Designing a minibinder against UPF0178 protein GX750_01915

The target, from a Clostridia bacterium: MRILVDADACPQTVMELLGAEALKRNLEVLFVTSLAHVREEERWQGYQFLIVDQLPEAVDLAIANRLRSGDLVVTQDYGLAALALGRGALALSPSGLIYDDDNIGALLSWRHLSAVQRRKGARVRGNIRDLKPQELLRFQDALNKVLGFG

The starting binder: QEINFDNLSNRVIAAVIYLMYKALDRVLDKAGVSEKKKKSLLDEFESGTSKIKDFEELKEFFEDFIKKFKDEGNDKFNDFAVLAEKFAKILLR

In silico complex, binder last:
């Protein structure tokens, strides 16, 4: 199993948790990021990054192109999550939502797509905040469930 | 207006349509087109994709949609055409 992460939309604490799990459990974790969001701080030493062009959706394309059955994708993007599920991979949001066949159809509805489109401007100007301890615990519990440890 | 999710092929098709809609939205912002033209093109994309049922219909739609931009000579949509081709290749895997 390999973990592919959309790092451009991933909170710092989630990335640190994924890095710690990679080391602890000998898992391959690849963080995919655009040039605009390259992380150079010392705390990211030893993390595997794939840096992609700033074309629209280039991070999603890079993940989709590398995706294999049995991989885990960490993403906030419902389209990428649905594609992952369609390829026999697992998908999990940084907020701890496990994407599955029961919920993915509603998330991809045209009505939901229109709502996401109307909110995109706020997301472009918003900061990705670190999770509160309770929110991070929810992600950890979801990750453990998906990996088969909980 | 809902995309049919009763089988795996429809979910993959819906996923690609979703990703390409987002890509088109960003390309139109980059191209600096008026909000009216942007809405018209996004509505055309939505209308054209709402009844697609298989990979062949989606491929034909992308080819026709991209050709419209190329025939207009607007090179600002080259990024969208590149992305559409790459996502279409994922569908064929």
């Amino acid at each position: 199993m390999r973990i592919l992460v959309d790092a451009d939309a991933c909170p710092q604490t989630v990335m640190e948790l994924l890095g710690a799990e990679a080391l602890k459990r000998n898992l391959e974790v690849l963080f995919v990021t655009s040039l605009a969001h390259v992380r150079e701080e010392e705390r990211w030493q030893g993390y595997q990054f794939l840096i992609v062009d700033q074309l629209p959706e280039a991070v999603d394309l890079a993940i989709a192109n590398r995706l294999r059955s049995g991989d885990l994708v960490v993403t906030q993007d419902y389209g990428l999550a649905a594609l992952a599920l369609g390829r026999g991979a697992l998908a999990l949001s940084p907020s701890g939502l496990i994407y599955d066949d029961d919920n993915i159809g509603a998330l991809l509805s045209w009505r939901h797509l229109s709502a996401v489109q109307r909110r995109k401007g706020a997301r472009v100007r918003g900061n990705i905040r670190d999770l509160k301890p309770q929110e991070l615990l929810r992600f950890q519990d979801a990750l453990n469930k998906v990996l088969g440890f909980g | 207006q809902e995309i049919n999710f009763d089988n795996l092929s429809n979910r993959v098709i819906a996923a690609v349509i979703y990703l390409m809609y987002k890509a088109l939205d960003r390309v139109l912002d980059k191209a600096g087109v008026s909000e009216k033209k942007k809405k018209s093109l996004l509505d055309e994309f939505e209308s054209g994709t709402s009844k697609i049922k298989d990979f062949e219909e989606l491929k034909e739609f992308f080819e026709d949609f991209i050709k419209k931009f190329k025939d207009e000579g607007n090179d600002k949509f080259n990024d969208f055409a590149v992305l559409a081709e790459k996502f279409a290749k994922i569908l064929l895997r």

The site is largely helical. It includes a nonpolar stretch of the target around Gly79, Leu83 and Gly86, acidic Glu57, Asp60 and Asp77, and flanking patches at Leu55 to Leu61 and Leu108 to Leu113. All structures and outcomes here are model predictions, and experiments might disagree. Each round changes the best binder so far, the incumbent, and is compared with it.

1. What happens on changing isoleucine 3 to proline, glutamate 57 to glutamine and leucine 91 to methionine? Of these binder residues, only Leu91 meets the target, grazing its Arg87. The modelled interaction holds steady, and the starting design stays. Met91 also just grazes, and the other two remain out of contact, which probably explains the indifference.

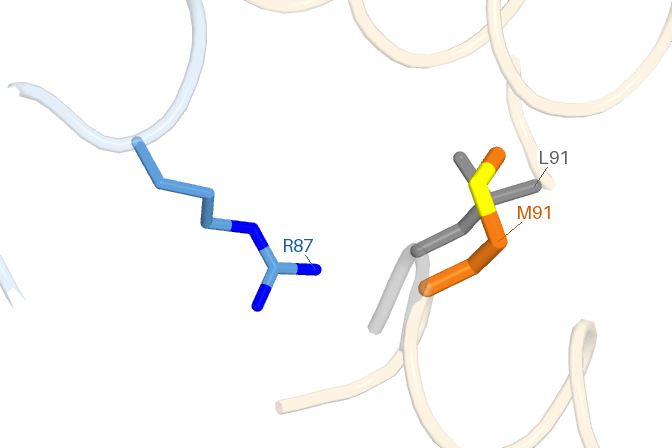
Leucine 91 to methionine near target Arg87, with old side chains gray, new ones orange and target residues blue. The close-ups each come from a single predicted structure, whose polar contacts are dashed; a bond that most other predictions lack is treated as absent in the text.

2. How about alanine 15 to glycine, alanine 23 to valine and leucine 83 to isoleucine? Ala15 rests on target Gly79, Ala82 and Leu83, Ala23 brushes target Pro56 and Glu57, and the binder's Leu83 meets Pro56. The modelled interaction gets much stronger, and all three enter the incumbent. Val23 now presses on Pro56 and Glu57, Ile83 adds target Leu55, and Gly15 only skims its former partners. Losing a methyl may let helix 1 settle closer, though no change is tested alone.

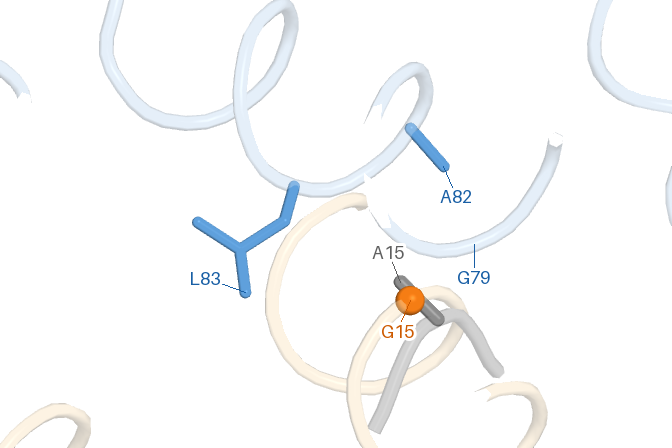
Alanine 15 to glycine beside target Gly79, Ala82 and Leu83.

3. Does it matter if aspartate 79, against target Leu55, goes to methionine, and leucine 91, skirting target Arg87, to aspartate? The modelled interaction is about the same, so neither is kept. Met79 adds target Pro56, while Asp91 forms no salt bridge with Arg87. Both positions seem to have some latitude.

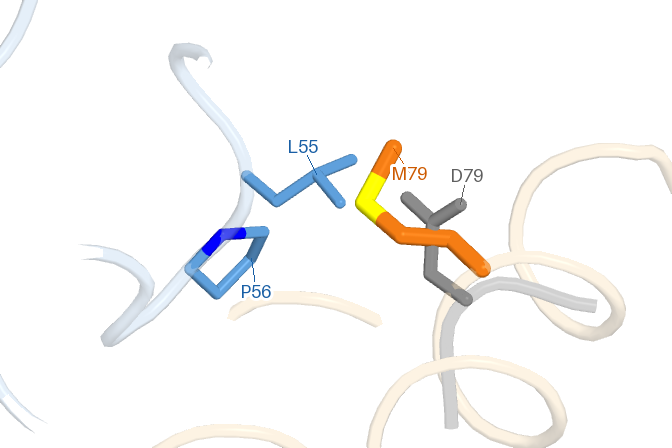
Aspartate 79 to methionine beside target Leu55 and Pro56.

4. What follows from tyrosine 18 to aspartate, leucine 19 to lysine and tyrosine 21 to threonine? Tyr18 lies against target Asp77, Tyr78, Gly79, Leu108 and Leu113, Leu19 against Asp60 and Gly79, and Tyr21 against Trp110, Leu113 and Gln117. The modelled interaction gets weaker, and the incumbent stands. The binder shifts, Thr21 loses contact, and Asp18 puts negative charge near target Asp77. Lys19 forms salt bridges to target Glu57, Asp60 and Asp77, apparently too little to repay the lost aromatic packing.

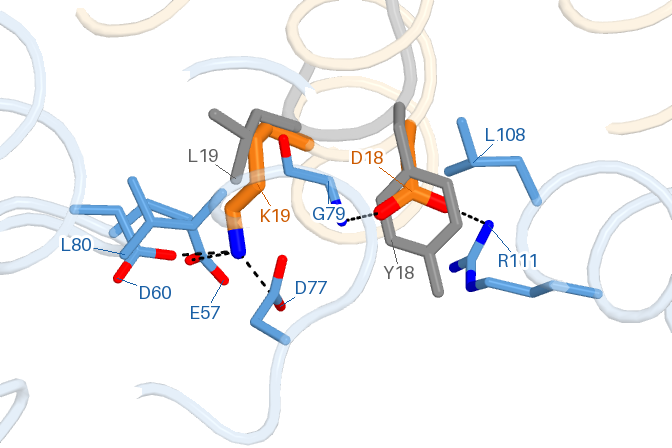
Tyrosine 18 to aspartate and leucine 19 to lysine, near target Glu57, Asp60, Asp77, Gly79 and Leu108.

5. What of lysine 39 to glutamate and glutamate 46 to methionine, where Lys39 has no stable partner and Glu46 leans on target Trp110? The modelled interaction hardly moves, and both are dropped. Glu39 pairs with target Arg118 and Met46 stays on Trp110, but binder Phe45 leaves that ring, perhaps cancelling any gain.

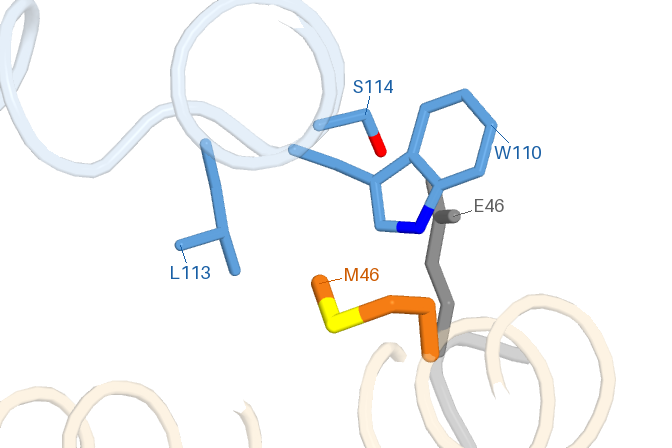
Glutamate 46 to methionine by target Trp110, Leu113 and Ser114.

6. Phe5 sits on target Leu108, and binder Asp79 on target Leu55. What comes of changing phenylalanine 5 to leucine and aspartate 79 to lysine? The modelled interaction weakens, leaving the incumbent in place. Neither new residue holds a contact, and binder Ile83 also loses Leu55. Thinner packing on both flanks is the likely cost.

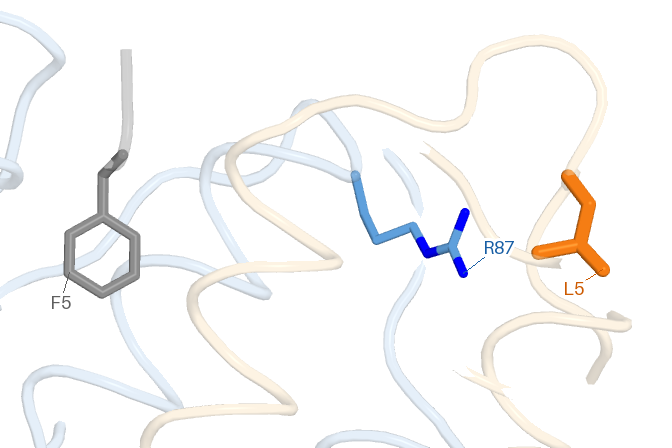
Phenylalanine 5 to leucine, with the old binder overlaid on the new pose and target Arg87 drawn.

7. How does the design take arginine 11 to lysine and leucine 19 to methionine? Arg11 touches target Gly86 and pairs with Asp101, while Leu19 meets target Asp60 and Gly79. The modelled interaction gets stronger, giving a new incumbent. Lys11 keeps the salt bridge and adds target Leu85. Met19 extends to target Leu80 and Leu83, so its long, flexible side chain may fill this nonpolar patch better, although the credit cannot be split.

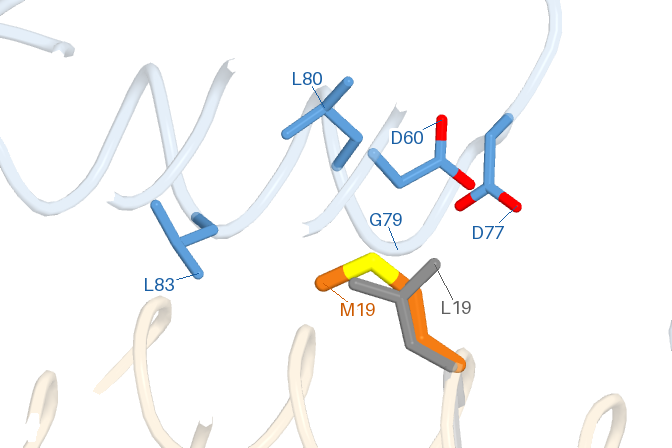
Leucine 19 to methionine among target Asp60, Asp77, Gly79, Leu80 and Leu83.

8. What if aspartate 79, now on target Leu55 and Pro56, goes to glycine, and phenylalanine 87, on target Leu61, to leucine? The modelled interaction becomes much weaker, and both are discarded. Gly79 loses contact. Leu87 retains Leu61, but binder Met19 and Val23 slip off target Leu83 and Pro56, respectively. A smaller side chain at 87 and a helix-loosening glycine may together undermine helix 4's support of the interface.

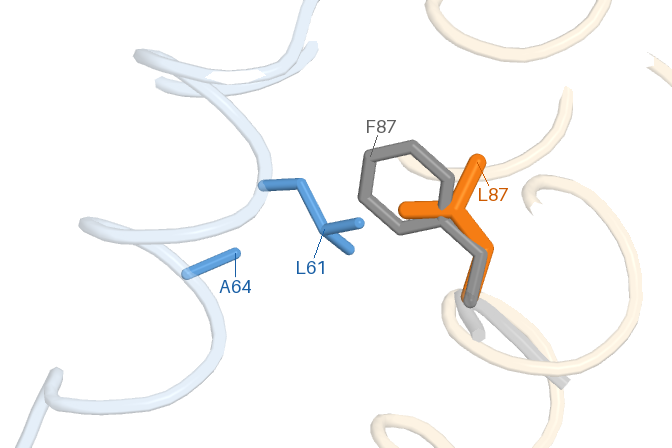
Phenylalanine 87 to leucine near target Leu61 and Ala64.

9. Ile3 and Glu46 both contact target Trp110, and Lys86 contacts target Leu61. What is the effect of isoleucine 3 to leucine, glutamate 46 to aspartate and lysine 86 to arginine? A weaker modelled interaction results, so the incumbent remains. The binder moves, with Asp46 bonding to target Arg111 and His112, and Arg86 to Asp53. Both Leu3 and Asp46 are off Trp110, and the new polar pairs may not compensate.

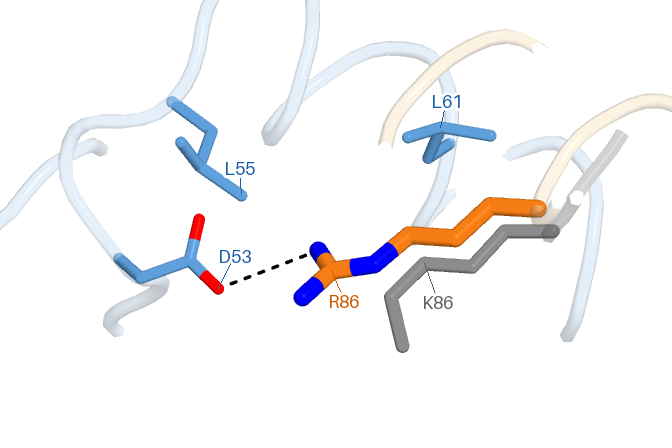
Lysine 86 to arginine near target Asp53, Leu55 and Leu61.

10. Where do isoleucine 3 to asparagine, phenylalanine 5 to leucine, valine 82 to methionine and phenylalanine 87 to leucine lead? The old residues meet target Trp110, Leu108, Leu55 (faintly) and Leu61, in that order. The modelled interaction gets far weaker, and none is retained. Met82 settles on Leu55, but Asn3 and Leu5 lose contact. Binder Met19 and Val23 slip as in round 8, casting suspicion on the change both rounds share, Leu87.

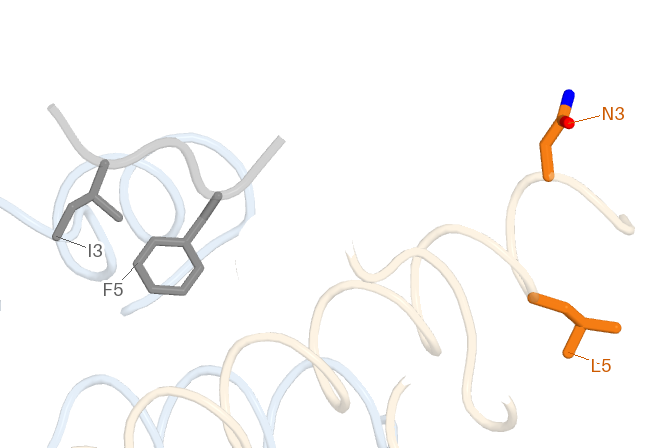
Phenylalanine 5 to leucine and isoleucine 3 to asparagine, with the old binder overlaid on the new pose and no target residue near enough to draw.

11. What do valine 12 to isoleucine, aspartate 64 to serine, phenylalanine 87 to tyrosine and leucine 91 to methionine bring? Val12 touches target Leu83, Gly86 and Arg87, Asp64 has no partner, Phe87 meets target Leu61, and Leu91 grazes Arg87. The modelled interaction strengthens, and all four join the incumbent. Ile12 gives up Leu83, the other three contact much what their predecessors did, and binder Ile3 gains a backbone hydrogen bond with target Leu108. The changed residues' own contacts do not explain the gain.

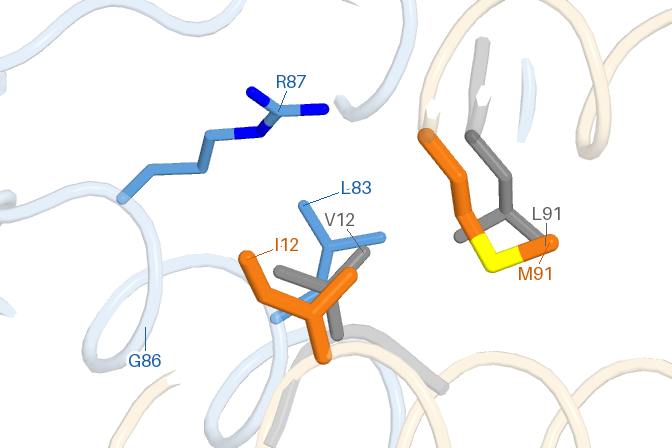
Valine 12 to isoleucine and leucine 91 to methionine by target Leu83, Gly86 and Arg87.

12. How do lysine 22 to glutamate, valine 23 to methionine, isoleucine 83 to valine and isoleucine 90 to phenylalanine fare? Lys22 pairs with target Glu57 and Asp77, Val23 touches Glu57, Ile83 covers target Leu55 and Pro56, and Ile90 meets target Ala64, Asn65 and Arg87. The modelled interaction gets weaker, and the incumbent stays. Met23 and Phe90 widen their packing, but Val83 loses Pro56, and Glu22 trades its salt bridges for a like charge beside Asp77. That reversal is the likeliest cost.

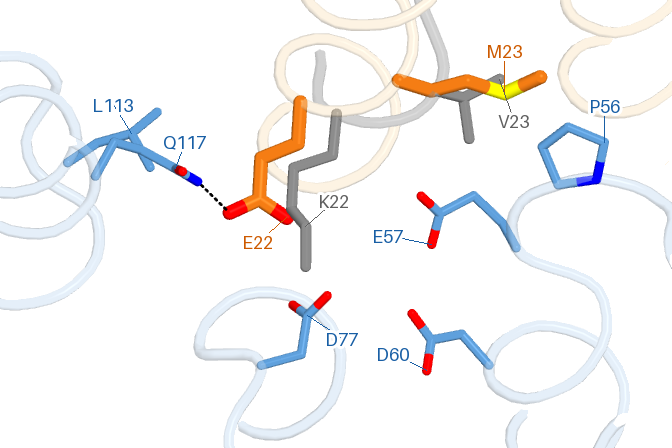
Lysine 22 to glutamate and valine 23 to methionine near target Pro56, Glu57 and Asp77.

13. What results from tyrosine 18 to glutamine, glutamate 46 to alanine, lysine 86 to arginine and arginine 93 to tryptophan? Tyr18 spans target Asp77 to Gly79, Leu108 and Leu113, Glu46 meets Trp110, Lys86 meets Leu61, and Arg93 hydrogen-bonds to Asn65 and Arg87. The modelled interaction weakens sharply, and the set is rejected. The binder shifts. Arg86 keeps Leu61, but Gln18 holds only target Leu108 and Arg111, Ala46 loses contact, and Trp93 lacks the hydrogen bonds. As in round 4, removing Tyr18's ring may unseat helix 1.

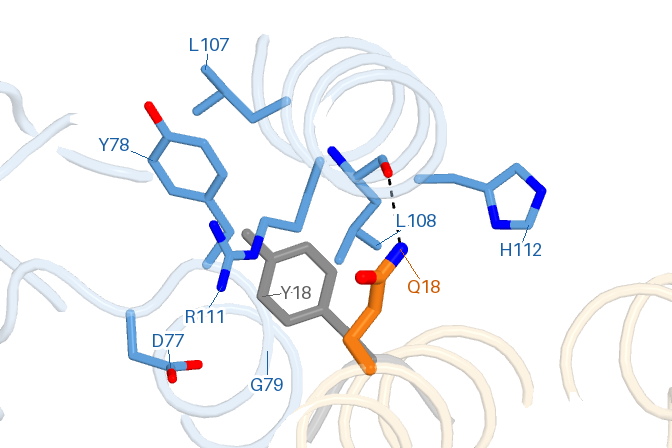
Tyrosine 18 to glutamine near target Asp77, Tyr78, Gly79, Leu108 and Arg111.

14. Lys22 pairs with target Glu57 and Asp77 and touches Leu113, while Tyr87 rests on target Leu61. What about lysine 22 to arginine with tyrosine 87 to phenylalanine? The modelled interaction is weaker, so neither carries forward. Arg22 keeps the salt bridges but loses Leu113 and approaches target Arg119, a like charge. Phe87 still meets Leu61, and binder Ile3 loses its contacts. Either the bulkier cation or the missing hydroxyl could be responsible.

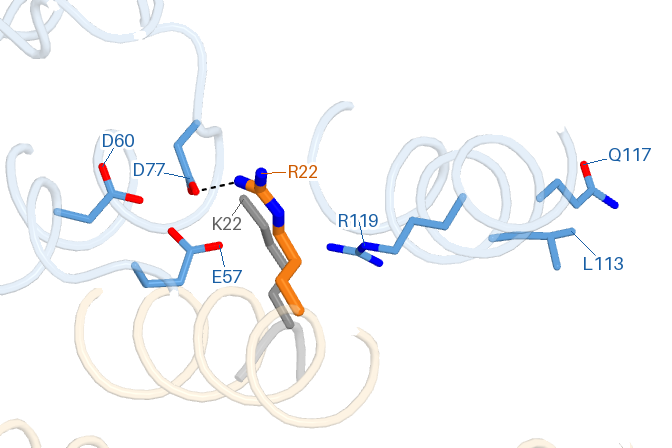
Lysine 22 to arginine among target Glu57, Asp77, Leu113 and Arg119.

15. What happens with glutamate 2 to valine, isoleucine 3 to proline and lysine 37 to threonine? Glu2 brushes target Leu108 to Trp110, Ile3 hydrogen-bonds to Leu108 and packs against it and Trp110, and Lys37 has no partner. The modelled interaction is essentially unchanged, as is the incumbent. Val2 and Thr37 hold no contact, and Pro3 merely skims target Gly105, suggesting that this terminal grip is dispensable.

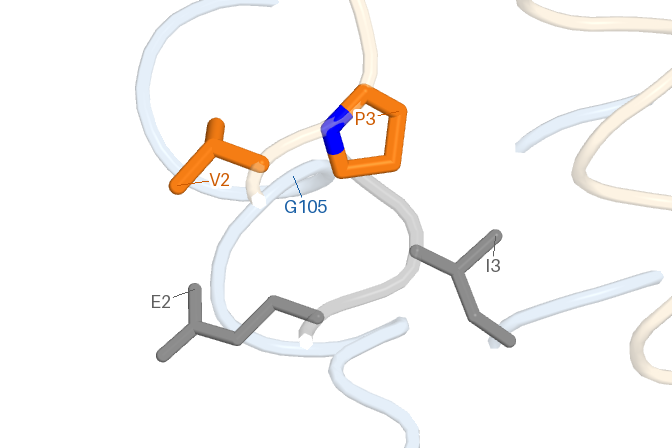
Isoleucine 3 to proline and glutamate 2 to valine near target Gly105, with the old binder overlaid on the new pose.

The best design comes from round 11 and also carries the changes of rounds 2 and 7. Its modelled interaction is much stronger than the starting design's, and its interface is predicted with confidence.

Its sequence: QEINFDNLSNKIIAGVIYMMYKVLDRVLDKAGVSEKKKKSLLDEFESGTSKIKDFEELKEFFESFIKKFKDEGNDKFNDFAVIAEKYAKIMLR

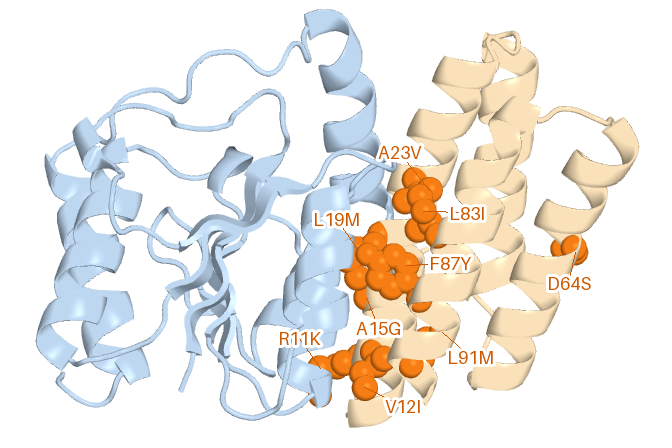
The final complex, target pale blue and binder pale orange, with side chains that differ from the start as orange spheres.

Since changes came in groups, the preferences at single positions are inferences. On binder helix 1, the predictions favor a tiny residue at 15 and methionine at 19 against the target's Gly79 to Leu83 stretch, with tyrosines at 18 and 21 covering its Leu108, Trp110 and Leu113. They favor lysine at 22 for target Glu57 and Asp77, and at 11 for Asp101, with branched nonpolar residues at 12 and 23. On helix 4, they favor isoleucine at 83 against target Leu55 and Pro56, and an aromatic ring at 87, possibly best tyrosine, against Leu61. They disfavor acids facing target Asp77, leucine in place of the rings at binder positions 5 and 87, and new salt bridges gained at the expense of packing.